A helical minibinder against N-alpha-acetyltransferase 50

A tyrosine sits beside a proline on a surface loop of N-alpha-acetyltransferase 50 from Lichtheimia, offering an aromatic face and a hydroxyl. Nearby lie a glycine-rich turn between two strands and a short helix. The binder facing this site has 91 residues. Structures and binding effects here are all computed, not measured.

Target: MSPQQTDRVALVNVTADNVKMLSKLNAVIFPVQYGTTFYRDVLYVGELAKLAYFGGMCVGAICCRPEMDGTRIYIMTLGVLAPYRHLGTGSQLLTHVLQHASRVPRFTYIYLHVQITNQAALTFYQKHGFHIIGMEKNYYRDIEPRDAYILRRINIPSPSH

Starting binder: DDDDDDDFEEFIKSFIEEFRDFFSSELPDDLLKILDKFLKFLLKYFVSELKEIKKKNGNKESLEKFFEELKKTLAYFSFYFRAILEERKKR

The binder meets the target through its second and third helices. Swapped residues are always the binder's, and the residues they touch are the target's.

The first trial swaps phenylalanine 38 to tyrosine and tyrosine 80 to arginine. Phe38 rests against Phe54, Gly55, Met57 and Tyr84, while Tyr80 lies on Met21, Tyr53 and Met57 and hydrogen-bonds to the Gly56 backbone. The variant is predicted to lose affinity and is dropped. It finds no reliable pose. A charge among the methionines may be costly, or the added hydroxyl may not fit.

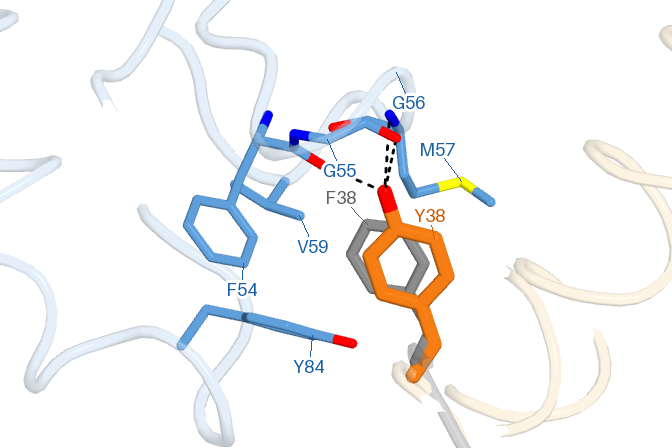
Phenylalanine 38 to tyrosine near target Phe54, Met57 and Tyr84, with the old side chain gray, the new one orange and target residues blue. Only one of the repeated predictions is pictured each time, with dashes for its possible hydrogen bonds; some don't hold up in repeat predictions, and the text doesn't count them.

Next comes glutamate 69 to asparagine, where the glutamate only grazes Ala82. The computed reading is probably no real difference, so the starting design stays. Asn69 makes no lasting contact, which suggests a peripheral position.

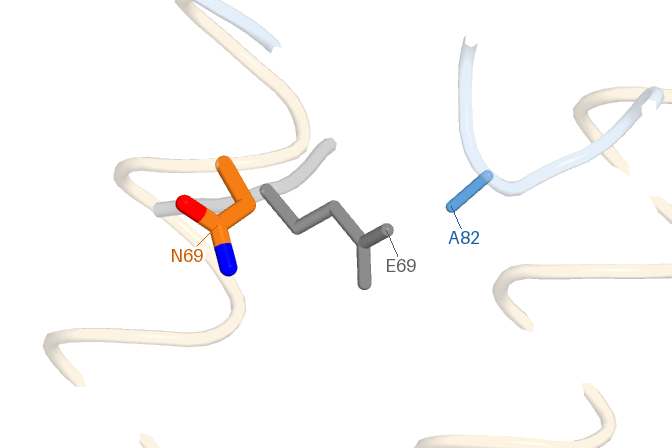
Glutamate 69 to asparagine beside target Ala82.

Tyrosine 76 to glutamine is tried with phenylalanine 81 to isoleucine. Tyr76 nestles among Met21, Lys24, Leu25, Met57, Cys58 and Leu81 and hydrogen-bonds to the Cys58 backbone, whereas Phe81 just brushes Met57. Computationally, this binder compares very unfavorably with the best design so far. No dependable pose emerges. Polar glutamine in a greasy hollow is the likelier cause, though the swaps are not separated.

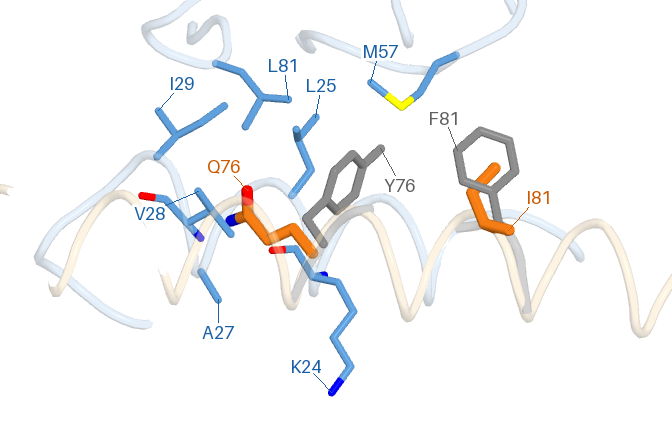
Tyrosine 76 to glutamine and phenylalanine 81 to isoleucine, overlaid on the earlier pose near target Leu25, Met57 and Leu81.

Leucine 42 to lysine alters a third-helix neighbor on the second helix that lightly touches Pro83 and Tyr84. The modelled interface is likely far worse than that of the best design so far, and the binder's placement becomes uncertain. Such light contact hardly explains the loss. Lysine may bury a charge against the loop or disturb the binder's own core.

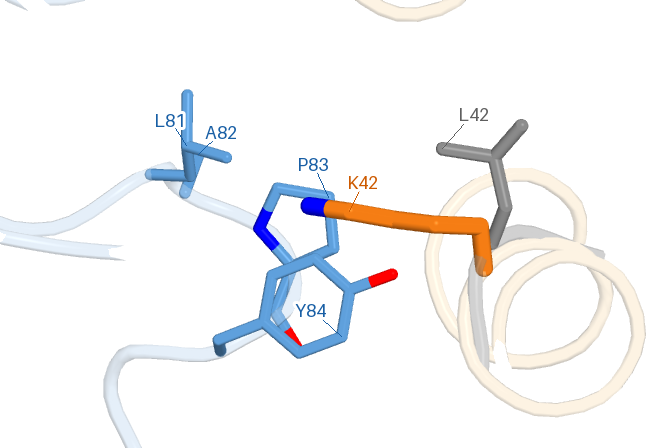
Leucine 42 to lysine, overlaid on the earlier pose near target Pro83 and Tyr84.

Another trial pairs lysine 72 to methionine with phenylalanine 77 to lysine. Lys72 leans on Val28, and Phe77 on Met57 and Tyr84. The prediction is a much worse binder, without a trustworthy pose. Replacing a ring with a charge between two largely nonpolar side chains is the plausible cause, but neither swap is tested alone.

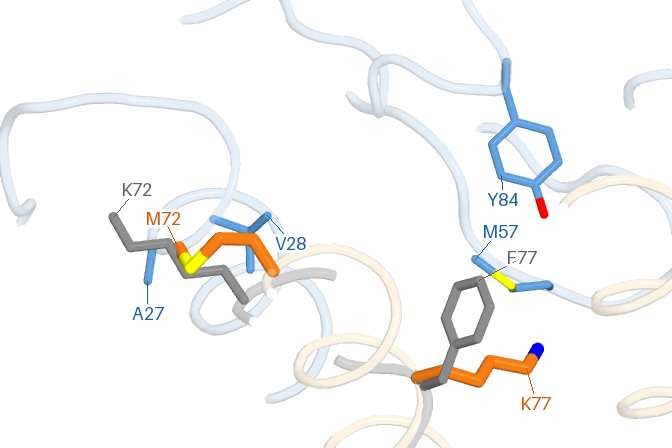
Phenylalanine 77 to lysine and lysine 72 to methionine, with target Val28, Met57 and Tyr84.

Phenylalanine 81 to leucine revisits the ring that brushes Met57. This variant is expected to keep about the same affinity and is not retained. Leu81 of the binder has no persistent contact. Elsewhere, binder Tyr76 reaches Val28, Phe38 slips off Phe54 and Gly55, and Lys37 loses its salt bridge to Asp7. The ring at 81 appears dispensable, which strengthens the suspicion against glutamine 76.

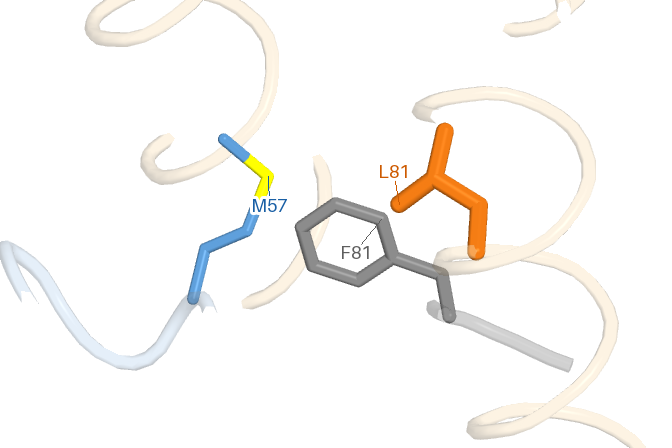
Phenylalanine 81 to leucine near target Met57.

Phenylalanine 38 to histidine changes the ring lying between Tyr84 and the turn at Phe54 and Gly55. The computed reading is a large gain in affinity, and this becomes the best design so far. His38 keeps the same packing partners and hydrogen-bonds to the backbone of Phe54 and Gly55 and to Tyr84, although binder Tyr76 leaves Met57. A compact ring with nitrogens probably satisfies exposed backbone groups that phenylalanine can only cover. Tyrosine, tried earlier, carries its polar group much farther out.

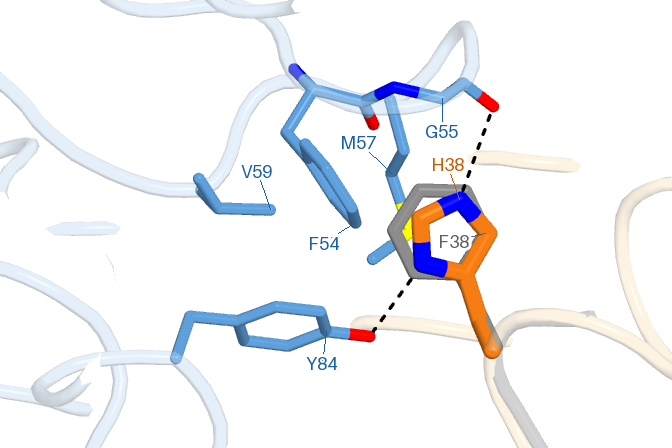
Phenylalanine 38 to histidine among target Phe54, Gly55, Met57 and Tyr84.

With His38 in place, tyrosine 45 to phenylalanine joins phenylalanine 79 to leucine. Tyr45 covers Ala82 and Pro83, and Phe79 lies along Lys20, Met21 and Lys24. Computationally, the variant binds comparably to the best design so far, which stays. Phe45 holds the same partners, while Leu79 only skims Lys24 and Val28. Binder Phe46 and Thr73 reach Pro83, perhaps offsetting lost contacts, including those of Tyr80 with Tyr53 and Gly56.

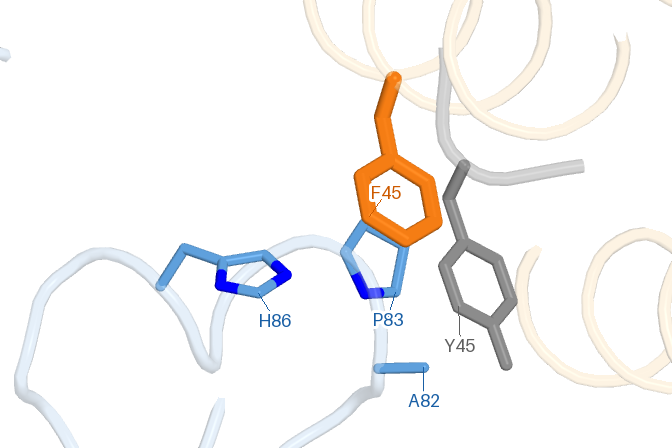
Tyrosine 45 to phenylalanine beside target Ala82 and Pro83.

Phenylalanine 41 to leucine shrinks a side chain that now touches Phe54, Tyr84 and His86. The modelled interface is likely equal to that of the best design so far, and the swap is set aside. Leu41 touches only Tyr84, so the ring's wider reach seems to add little.

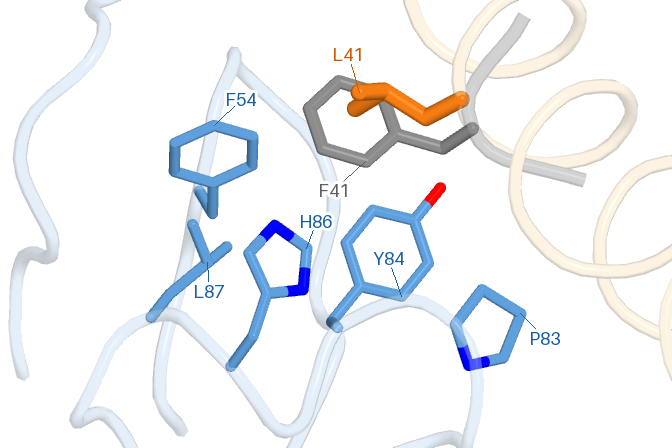
Phenylalanine 41 to leucine near target Phe54, Tyr84 and His86.

Tyrosine 45 to tryptophan, over Ala82 and Pro83, comes with tyrosine 76 to leucine, in the hollow by Met21 and Leu25. The prediction is a worse binder, and both swaps are dropped. Trp45 finds no new partners. Leu76 touches Lys24, Leu25, Val28 and Leu81 but loses Met21 and the Cys58 hydrogen bond. Leucine may underfill the hollow, though tryptophan could share the blame.

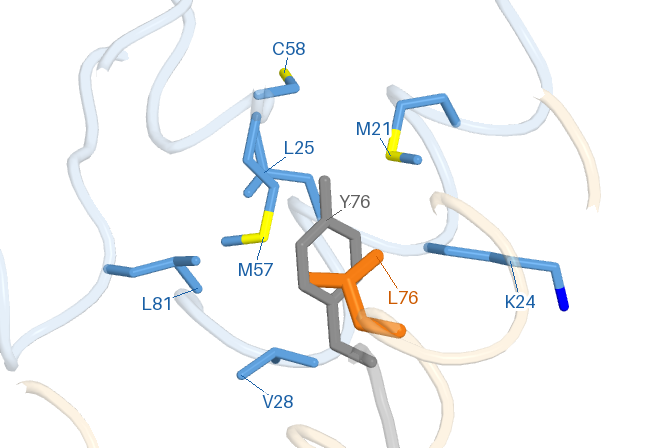
Tyrosine 76 to leucine among target Met21, Leu25, Val28 and Leu81.

Phenylalanine 41 to isoleucine is combined with tyrosine 80 to phenylalanine. Phe41 spans Phe54, Tyr84 and His86, while Tyr80 contacts Met21, Tyr53 and Met57 and bonds to the Gly56 backbone. The variant is predicted to gain affinity and becomes the best design so far. Ile41 keeps only Tyr84. Phe80 gives up Gly56 and adds Cys58, and binder Tyr76 and Phe81 settle against Met57. Shedding the hydroxyl may let the rings seat more snugly, but the credit belongs to the pair.

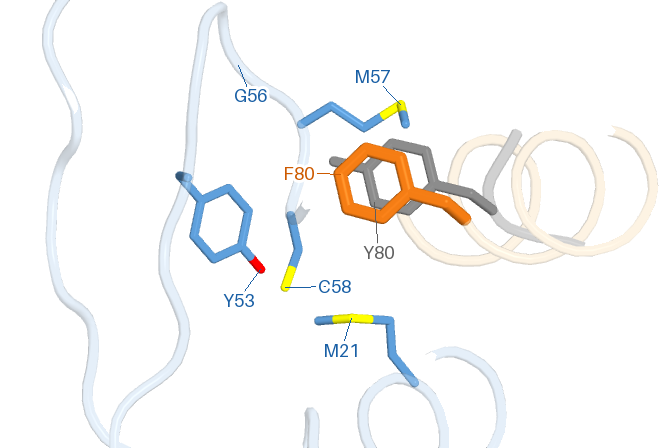
Tyrosine 80 to phenylalanine against target Met21, Tyr53, Met57 and Cys58.

On this background, tyrosine 76 to phenylalanine removes the hydroxyl that bonds to the Cys58 backbone. The computed reading is probably no real change, so tyrosine stays. Phe76 keeps the hollow's nonpolar contacts and also rests on Cys58. Together with the glutamine and leucine trials, this suggests that the ring matters more than the hydrogen bond.

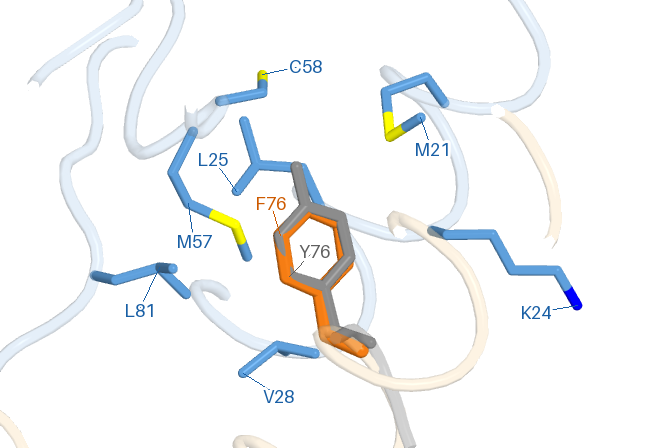
Tyrosine 76 to phenylalanine among target Met21, Leu25, Met57 and Cys58.

Phenylalanine 15 to leucine alters a first-helix residue with no regular target contact. Computationally, it binds much like the best design so far and is not kept. Leu15 likewise stays clear of the target, which probably explains the indifference.

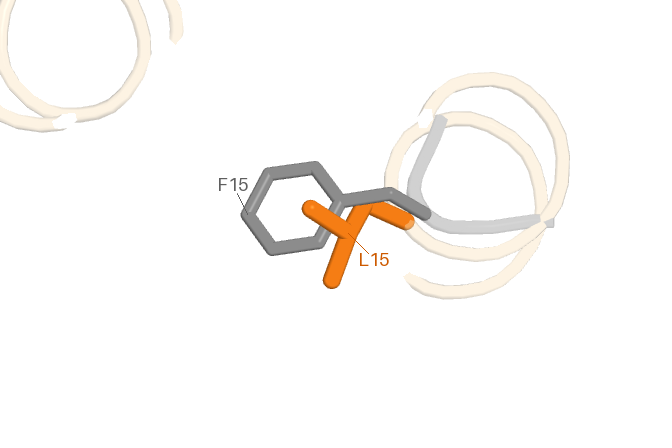
Phenylalanine 15 to leucine, with no target residue close enough to draw.

Isoleucine 34 to methionine accompanies arginine 91 to glutamine. Ile34 grazes Gly55, and Arg91 has no stable partner. The modelled interface is likely no better or worse, so neither swap is kept. Gln91 stays free. Met34 and binder Phe80 reach Gly56, while binder Tyr76 and Phe81 leave Met57, apparently an even exchange.

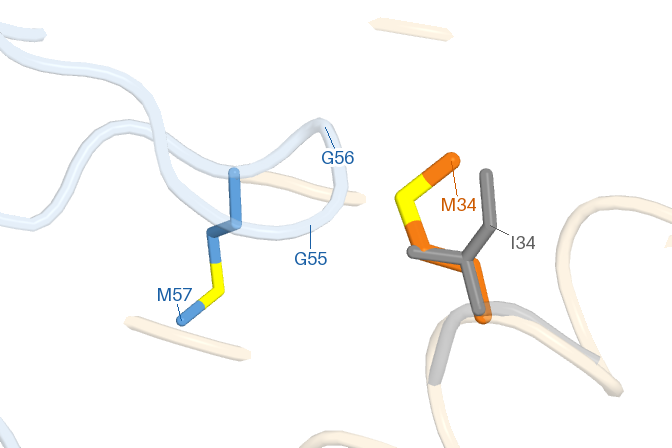
Isoleucine 34 to methionine near target Gly55, Gly56 and Met57.

Glutamate 17 to lysine is tried with lysine 37 to phenylalanine. Glu17 holds no contact, and Lys37 now only skims Asp7. The prediction is no change in binding, and the best design so far stands. Lys17 remains unengaged, while Phe37 lies against Pro3, Phe54 and Gly55 and binder Tyr76 loses Met57. Extra contact at this rim seems to buy little.

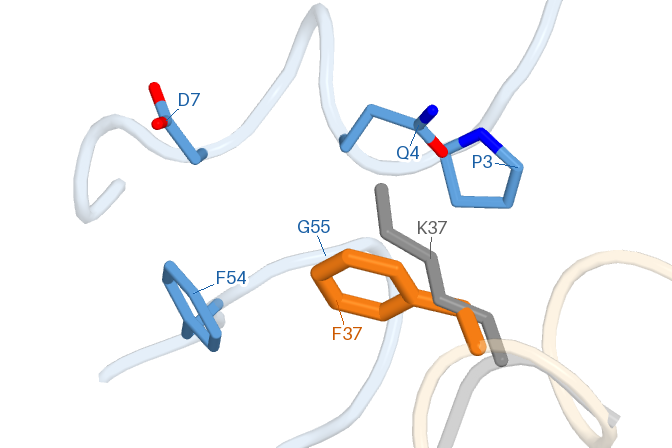
Lysine 37 to phenylalanine near target Pro3, Asp7, Phe54 and Gly55.

The best design overall carries His38, Ile41 and Phe80. It has a confidently modelled interface and is predicted to bind far better than the start.

Final binder: DDDDDDDFEEFIKSFIEEFRDFFSSELPDDLLKILDKHLKILLKYFVSELKEIKKKNGNKESLEKFFEELKKTLAYFSFFFRAILEERKKR

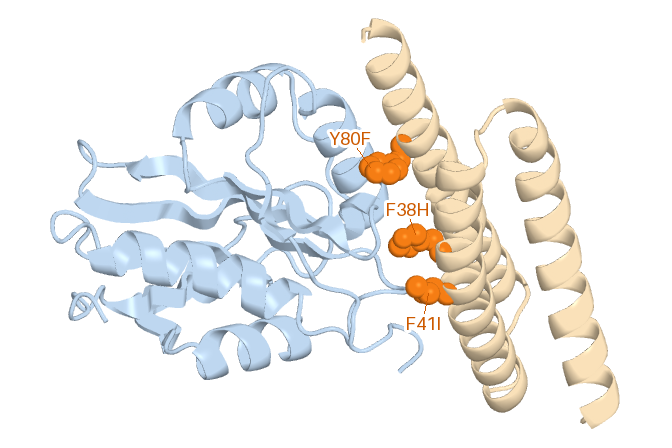
The final complex, with the target pale blue, the binder pale orange and the changed side chains as orange spheres.

The predictions favor a mostly nonpolar face with one well-placed polar ring: histidine at binder position 38, bonding to the target's Phe54, Gly55 and Tyr84. They favor an aromatic ring at 76, with or without a hydroxyl, in the hollow by target Met21 and Leu25, and phenylalanines at 77 and 80 around target Met57. Against the target loop from Ala82 to Tyr84, they favor leucine at 42 and tyrosine or phenylalanine at 45, and accept an aliphatic residue at 41. They disfavor lysine at 42 and, on the evidence of paired swaps, positive charges at 77 or 80 and glutamine or leucine at 76. Changes at the rim or away from the target offer little predicted return.